Reading a binding surface: a nanobody against the flagellar protein FliS

The target is FliS, a bacterial flagellar protein known as a chaperone for flagellin; the chain used here may be one domain of it. The binder is a nanobody, a single antibody domain that reaches its target mainly through three loops, CDR1, CDR2 and CDR3. Every structure and binding effect described here is computed, not measured, so whether any of these designs really binds is unknown. Residues are numbered sequentially along each chain as shown.

Target sequence: MVLLFEGAVRFLERARLALESRDTAAFHHNLNRADAILDELLATLDLSQGEIASRLQGIYVFCKRQLADARLARDSAAVARVARWLRELGEAFDAASRTLRSETGAHAPGGAVRA
Starting nanobody: QVQLQESGGGLVQAGGSLRLSCAASGSIDSIDLMGWYRQAPGKEREFVAGIFYDVPLNYADSVKGRFTISRDNAKNTVYLQMNSLKPEDTAVYYCAVALSILAVLSGFSAREIDYWGQGTQVTVSS

Computed backbone of the complex, before any changes:
């Protein structure tokens, strides 16, 4: 999951660079790649897990709408906003993942905790 | 670094309307989340309405259908149109800004708010 957020951010940053260099094909290509990552994030949501999943769904859907409008308007600022939002989410999931790895990995090397 | 100034409060009879305004100033390159909260005497501050960029996201159940949040991005100003006012709407109304999208994930918890206005009094007489 963290890698998906990082990938989407990289594609959105490349899309902004493509706008600056007026590379229309690269702009659409990188937006398509970021949009596909948002689709993957949506597909992996488990809405039975309560309000946090519903709020994430709302954010992902809104991000997709913002990118669709930015494509039509060639709106670099809108692309930058979506990248910032996804970076913040990615950082939050990365922090949670590190906590889990720290707790589960603390017992691991050669059975140090058990030995 | 962000200053919020509310205006438009006052005294109004039940069934009446008011429009609150909140102007944001300071170093604000990107304010994505603005909202309105209220605090009645002796009660905790409660969420009223939130807006994400220029799209209203949610309203407190007690104000749905009566209040409308909107935003003029060009003026960095958020509005709260309050119709069909009731005495229960009497409170100090606060403008709020959150800098992080995580405020959406918390359901606009007051703890996620980074900046508060000074508040404007709304009094609804019966």
């Amino acid at each position: 999951m963290v890698l998906l957020f990082e990938g989407a951010v990289r594609f959105l940053e490349r899309a902004r660079l493509a706008l600056e260099s007026r590379d229309t094909a690269a702009f659409h290509h990188n937006l398509n790649r970021a949009d596909a990552i948002l689709d993957e994030l949506l597909a992996t949501l488990d809405l039975s897990q309560g309000e946090i999943a519903s709020r994430l769904q709302g954010i992902y859907v809104f991000c997709k709408r913002q990118l669709a409008d930015a494509r039509l308007a060639r709106d670099s600022a809108a692309v930058a906003r979506v990248a910032r939002w996804l970076r913040e989410l990615g950082e939050a999931f990365d922090a949670a993942s590190r906590t889990l790895r720290s707790e589960t990995g603390a017992h691991a090397p050669g059975g140090a905790v058990r030995a | 670094q962000v200053q919020l100034q509310e205006s438009g409060g006052g005294l109004v009879q039940a069934g009446g309307s008011l429009r609150l305004s909140c102007a944001a100033s300071g170093s604000i390159d990107s304010i994505d989340l603005m909202g309105w909260y209220r605090q009645a005497p002796g009660k905790e501050r409660e969420f009223v309405a939130g807006i994400f960029y220029d799209v209203p996201l949610n309203y407190a159940d007690s104000v749905k259908g009566r209040f409308t949040i909107s935003r003029d991005n060009a003026k960095n100003t958020v509005y709260l149109q309050m119709n069909s006012l009731k005495p229960e709407d009497t409170a100090v109304y606060y403008c709020a800004v959150a800098l992080s999208i995580l405020a959406v994930l918390s359901g606009f918890s007051a703890r996620e708010i980074d900046y508060w206005g000074q508040g404007t009094q709304v009094t609804v007489s019966s």

The site lies on the target's helices. Its middle is greasy, built from I52, L56, I59, F62, W85 and L89, and charged residues surround it: R55, R81, R84 and E88. In the starting model, binder D32 in CDR1 pairs with target R84. F52, Y53 and V55 in CDR2 cover target F62, and I101, V104 and L105 in CDR3 cover the greasy middle. The starting design is the first current lead, and each variant is compared with the lead of its moment.

What happens when two greasy side chains shrink, F52->L/I101->V, in CDR2 and CDR3?
Result: The predicted effect is neutral, and the current lead stays. L52 still touches target F62 and W85, as F52 did. V101 keeps its backbone H-bond to E88 and its packing on I59, W85 and L89, losing only the packing on E88. Probably enough greasy surface survives at both positions.

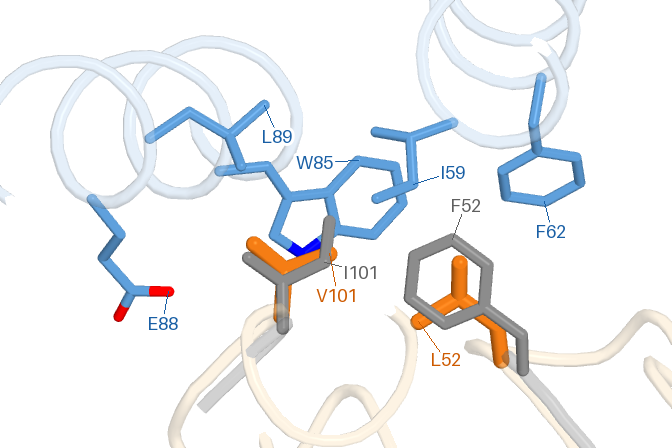
F52->L and I101->V near target I59, F62, W85, E88 and L89, with the old side chains in gray, the new ones in orange and the target's residues in blue. The close-ups each come from a single predicted structure, whose polar contacts are dashed; a bond that most other predictions lack is treated as absent in the text.

What if CDR1 loses a negative charge and CDR3 gains a positive one, D32->Q/L105->K?
Result: The calculation sees no real difference, so the lead is unchanged. Q32 keeps an H-bond to target W85 but gives up the salt bridge with R84. K105 leaves the greasy pocket of I52, L56 and I59, and its side chain H-bonds to the backbone of A92. The whole pose shifts, bringing new CDR2 contacts with R55 and G58, which may offset the losses.

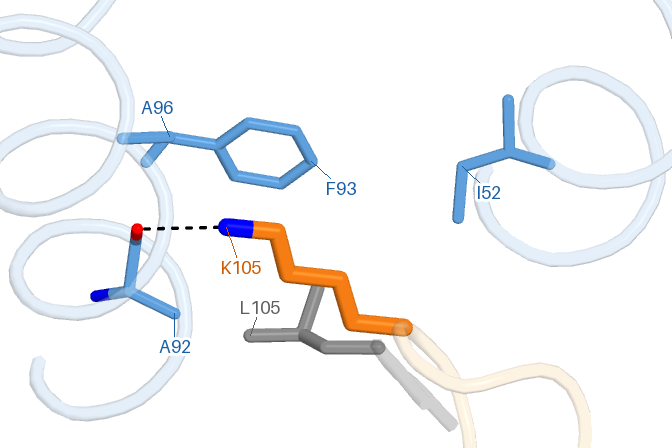
L105->K near target I52, A92, F93 and A96, with the old binder laid onto the new pose.

Can CDR3 take a larger aromatic ring while CDR2 takes a smaller side chain, F52->L/L105->F?
Result: This variant is predicted to weaken binding, and the lead stays. The model settles on no reliable pose, so the new contacts cannot be read. L105 had packed on target I52, L56 and I59, and the bulkier ring may fit poorly there, though the pair does not isolate it.

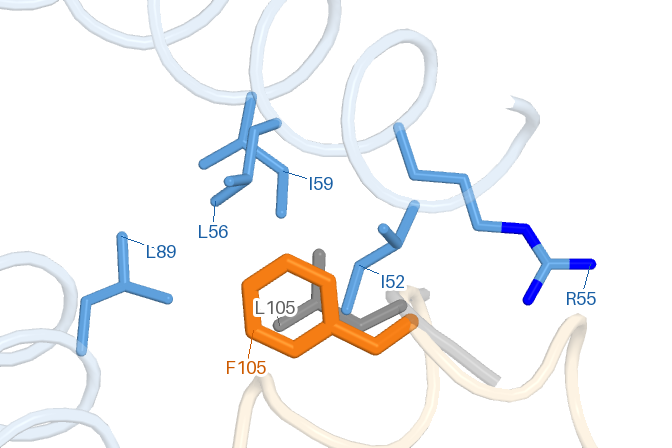
L105->F near target I52, R55, L56, I59 and L89.

What do a more polar residue and a smaller one do in CDR3, V104->T/S106->G?
Result: Binding is expected to hold about level, and the lead is kept. T104 still packs on target I59, as V104 did, and position 106 only grazes R55 before and after. Threonine is close to valine in size, which probably explains the tolerance.

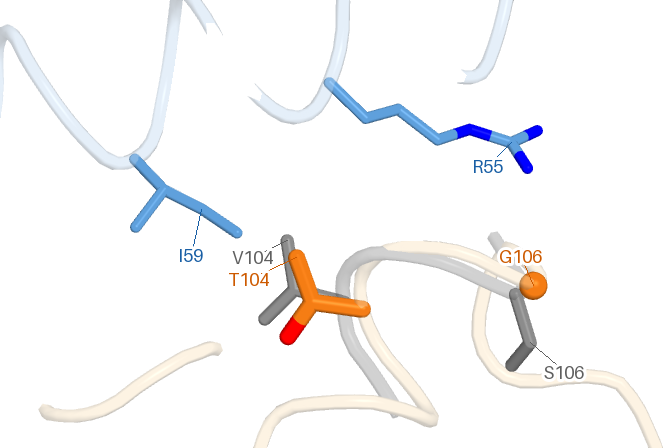
V104->T and S106->G near target R55 and I59.

What if CDR2 gains a hydroxyl and CDR3 a rigid proline, F52->Y/L105->P?
Result: The modelled interaction gets much weaker, and the lead stands. Again no dependable pose emerges. Proline has less greasy surface than leucine to offer I52, L56 and I59, a likely part of the loss, but the two changes cannot be separated.

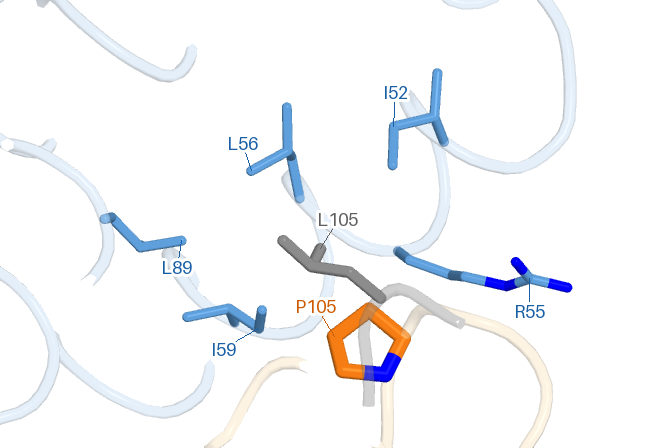
L105->P near target I52, R55, L56, I59 and L89, with the variant laid onto the earlier design's pose.

How does CDR2 fare with a bigger ring beside a smaller neighbor, Y53->W/V55->A?
Result: This variant is favored by the calculation and becomes the current lead, carrying W53 and A55. Y53 packed on target F62 and R81 and H-bonded to R81. W53 loses that H-bond but adds packing on W85, while A55 still touches F62. The wider aromatic surface may help, though the gain belongs to the pair.

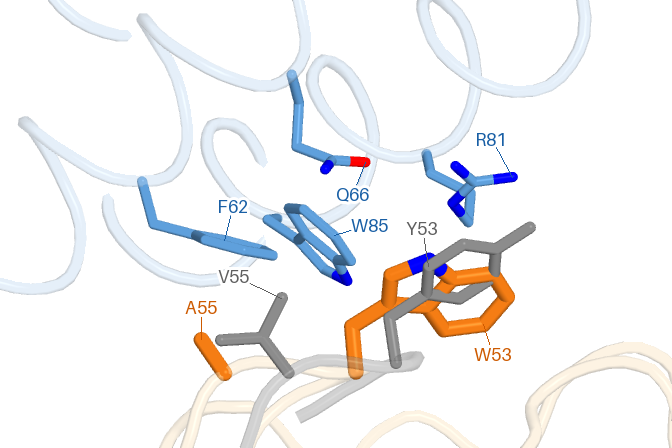
Y53->W and V55->A near target F62, Q66, R81 and W85.

Does an aromatic ring in CDR1 suit the site, alongside a branched side chain in CDR2, S30->W/F52->I?
Result: No clear change is predicted, and the lead remains. W30 packs on target R84 where S30 made an H-bond, and I52 keeps F52's contacts with F62 and W85. D54 also gains a salt bridge with R65. One kind of contact seems to replace another without net benefit.

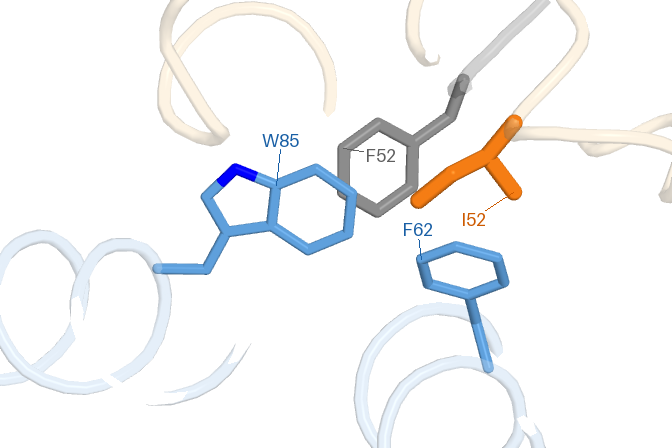
F52->I near target F62 and W85.

What if a negative charge enters CDR3 while CDR2 takes a tyrosine, F52->Y/L105->E?
Result: The variant is strongly disfavored by the calculation, so the lead is untouched. The model finds no trustworthy pose. In the lead, L105 packs on target L56, I59 and L89, and a charged side chain is a poor match for that greasy patch, which probably contributes.

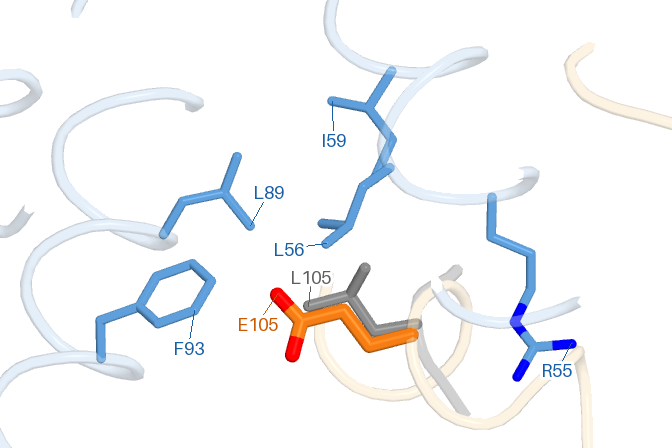
L105->E near target R55, L56, I59, L89 and F93.

What does a positive charge in CDR1 do, paired with a leucine in CDR2, S30->R/F52->L?
Result: The predicted effect is positive, and the lead now also carries R30 and L52. L52 keeps the packing on target F62 and W85. R30 packs on R84 but trades S30's H-bond for a nearby like charge, normally unhelpful. The contacts do not explain the gain.

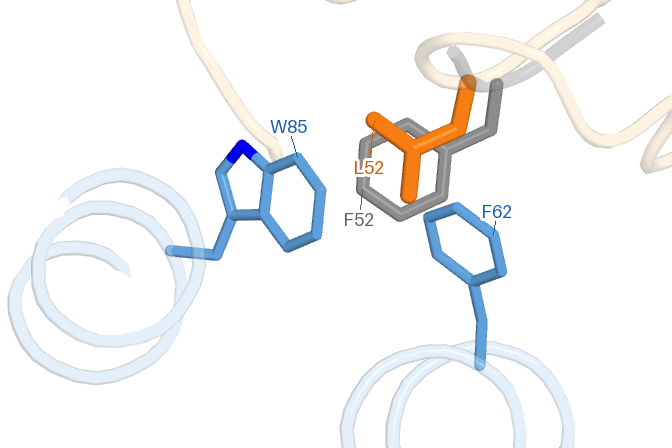
F52->L near target F62 and W85.

Can CDR3 hold two larger aromatics, L102->W/L105->F?
Result: Binding is predicted to weaken greatly, and the lead stays. W102 still packs on target A92. F105 gains I52 and keeps L56 and L89, but the backbone H-bond to R55 disappears. Added bulk and that lost bond may both matter; the pair cannot say which dominates.

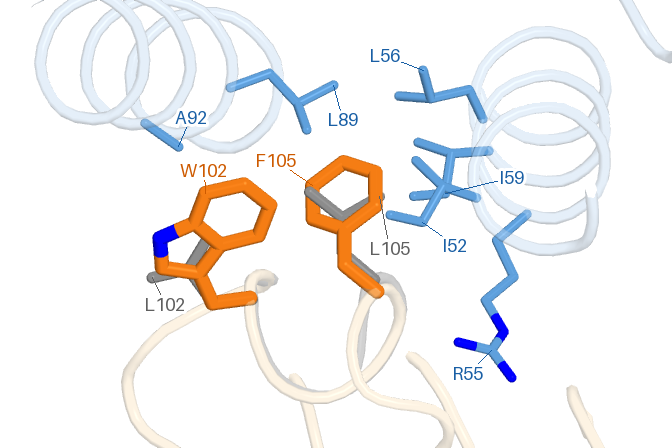
L102->W and L105->F near target I52, R55, L56, I59, L89 and A92.

How does CDR3 respond to a polar ring next to a negative charge, L105->Y/S106->D?
Result: This one is expected to hurt badly, and the lead is kept. Y105 retains the backbone H-bond to target R55 and packs on I52 and L56, but loses L89. D106 only skims R55, as S106 did. A bulkier, more polar side chain may suit this greasy pocket poorly, yet the contacts alone do not account for so large a drop.

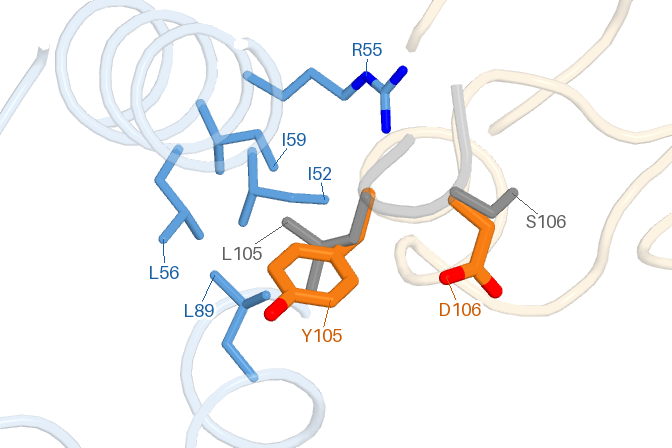
L105->Y and S106->D near target I52, R55, L56, I59 and L89.

What if CDR2 gives up a negative charge and CDR3 trims a side chain, D54->G/I101->V?
Result: The modelled interaction gets weaker, so the lead holds. In the lead, D54 forms a salt bridge with target R65; G54 has no side chain to replace it. V101 loses its packing on I59 but keeps W85, E88 and L89. Since I101->V was neutral in an earlier pairing, the lost charge pair is a reasonable suspect, not a proven one.

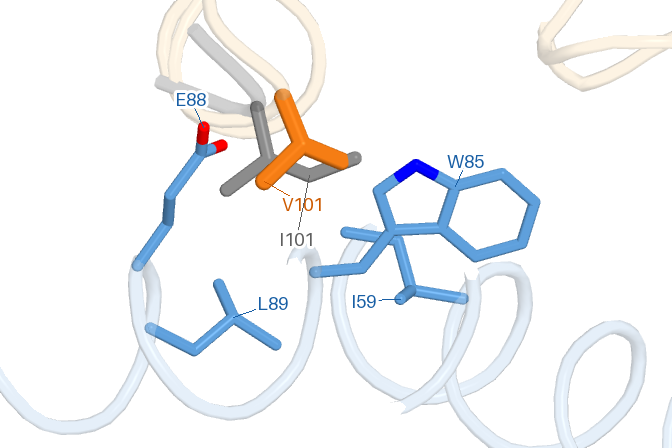
I101->V near target I59, W85, E88 and L89.

Do an acid in CDR2 and a large ring in CDR3 find partners, A55->E/G107->Y?
Result: The calculation disfavors this variant, and the lead stays. On paper the contacts improve: E55 still packs on target F62 and adds a salt bridge with R65, while Y107 packs on R55. These gains do not explain the result, a reminder that more contacts need not mean stronger predicted binding.

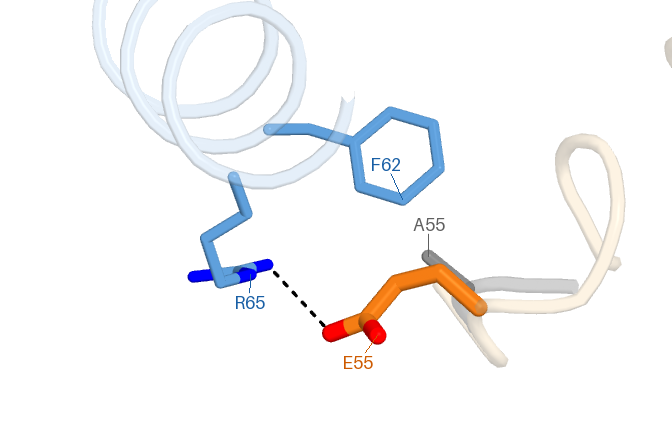
A55->E near target F62 and R65.

What do a ring and a small methyl group do in CDR3, L102->F/G107->A?
Result: The predicted effect is strongly negative, and the lead is unchanged. F102 still packs on target A92, and A107 merely brushes R55, as G107 did. Elsewhere, W53 loses its packing on F62. The bulk at 102 may disturb the wider fit, but this pair does not prove it.

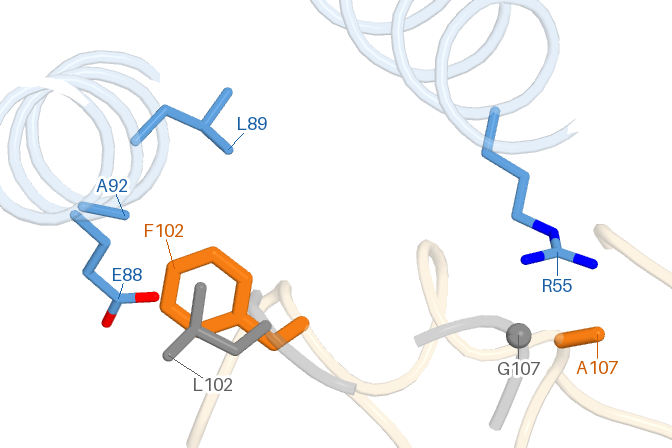
L102->F and G107->A near target R55, E88, L89 and A92.

Can prolines replace side chains in both CDR2 and CDR3, A55->P/L105->P?
Result: Binding is predicted to weaken severely, so the lead stays. P105 keeps the backbone H-bond to target R55 but swaps packing on L56 and L89 for I59 alone. P55 scarcely meets F62, W53 lets go of F62, and D32 ends up near the like charge of E88. Lost greasy contact probably accounts for much of this.

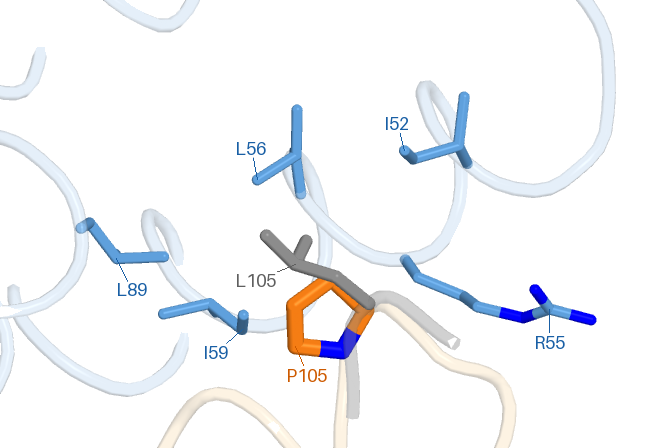
L105->P near target I52, R55, L56, I59 and L89.

What if CDR3 takes on two positive charges, L99->K/V104->R?
Result: The variant is expected to hurt, and the lead stands. K99 stays at the edge of target E88, much as L99 did. R104 still packs on I59 but now sits close to R55, and that like charge is a plausible cost.

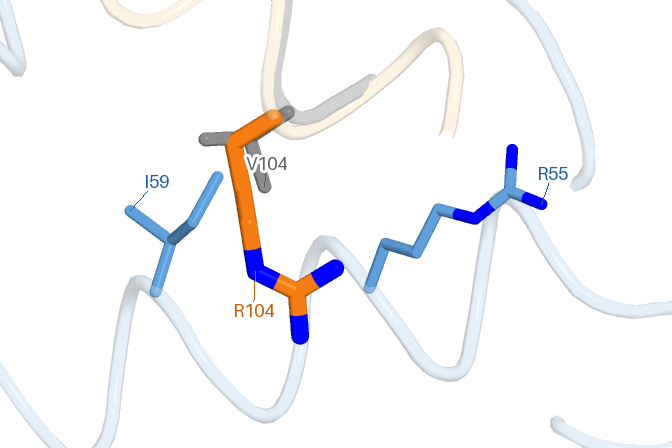
V104->R near target R55 and I59.

What happens when charges change at the edges of CDR2 and CDR3, N58->E/E112->R?
Result: This variant is predicted to strengthen binding and becomes the current lead, carrying E58 and R112. N58 and E112 had no steady target contact. E58 forms a salt bridge with target R55, despite the nearby like charge of E51, and L105 now packs on R55 too. R112 only just reaches A115. The new charge pair is a likely contributor, though the two changes are not separated.

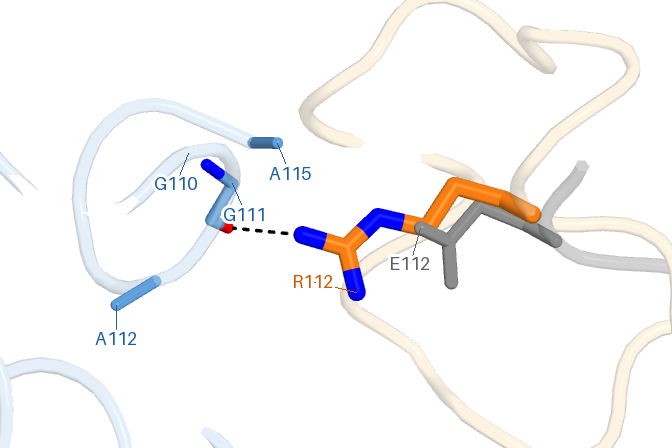
E112->R near target G110, G111, A112 and A115.

This last lead is the best design overall, with a predicted improvement over the start that is large. It carries S30->R, F52->L, Y53->W, V55->A, N58->E and E112->R.

Final nanobody: QVQLQESGGGLVQAGGSLRLSCAASGSIDRIDLMGWYRQAPGKEREFVAGILWDAPLEYADSVKGRFTISRDNAKNTVYLQMNSLKPEDTAVYYCAVALSILAVLSGFSARRIDYWGQGTQVTVSS

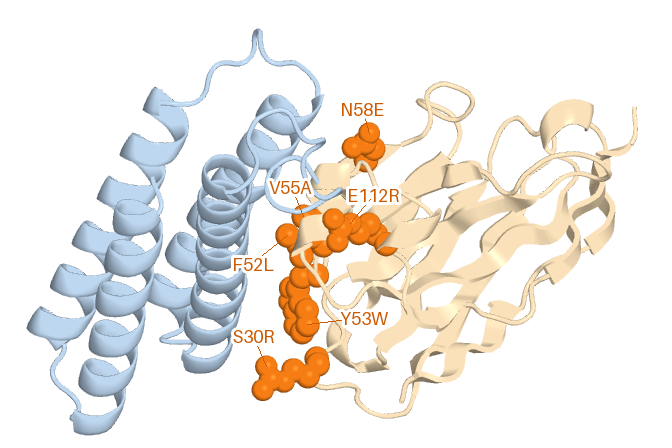
The whole final complex, with the target in pale blue, the binder in pale orange and the side chains that differ from the start as orange spheres.

What does this target want from a binder? The predictions favor a greasy center with well-placed charges around it. In CDR3, L105 is the position to protect: no replacement improves the prediction. F, Y, P and E all appear in weaker variants, and K only holds level by shifting the pose. Keep L102 as well, since both variants with a larger ring there fall sharply, though always with a partner change. Position 101 wants a greasy side chain, I or perhaps V. Position 104 accepts V or T, while R appears in a weaker pair.

In CDR2, position 52 needs a greasy side chain against F62 and W85, and F, L and I all appear workable. W at 53 with a small A at 55 is favored as a pair; E or P at 55 appears only in weaker variants. Around the edge, negative side chains suit the target's arginines: D32 faces R84, D54 can reach R65 and E58 meets R55. D32 is not shown to be essential, because D32->Q holds level in a shifted pose. R30 belongs to a favored pair even though it sits near R84, so its benefit remains unexplained. Avoid putting charge into the greasy pocket, crowding CDR3 with larger rings, or counting contacts as proof of a better binder.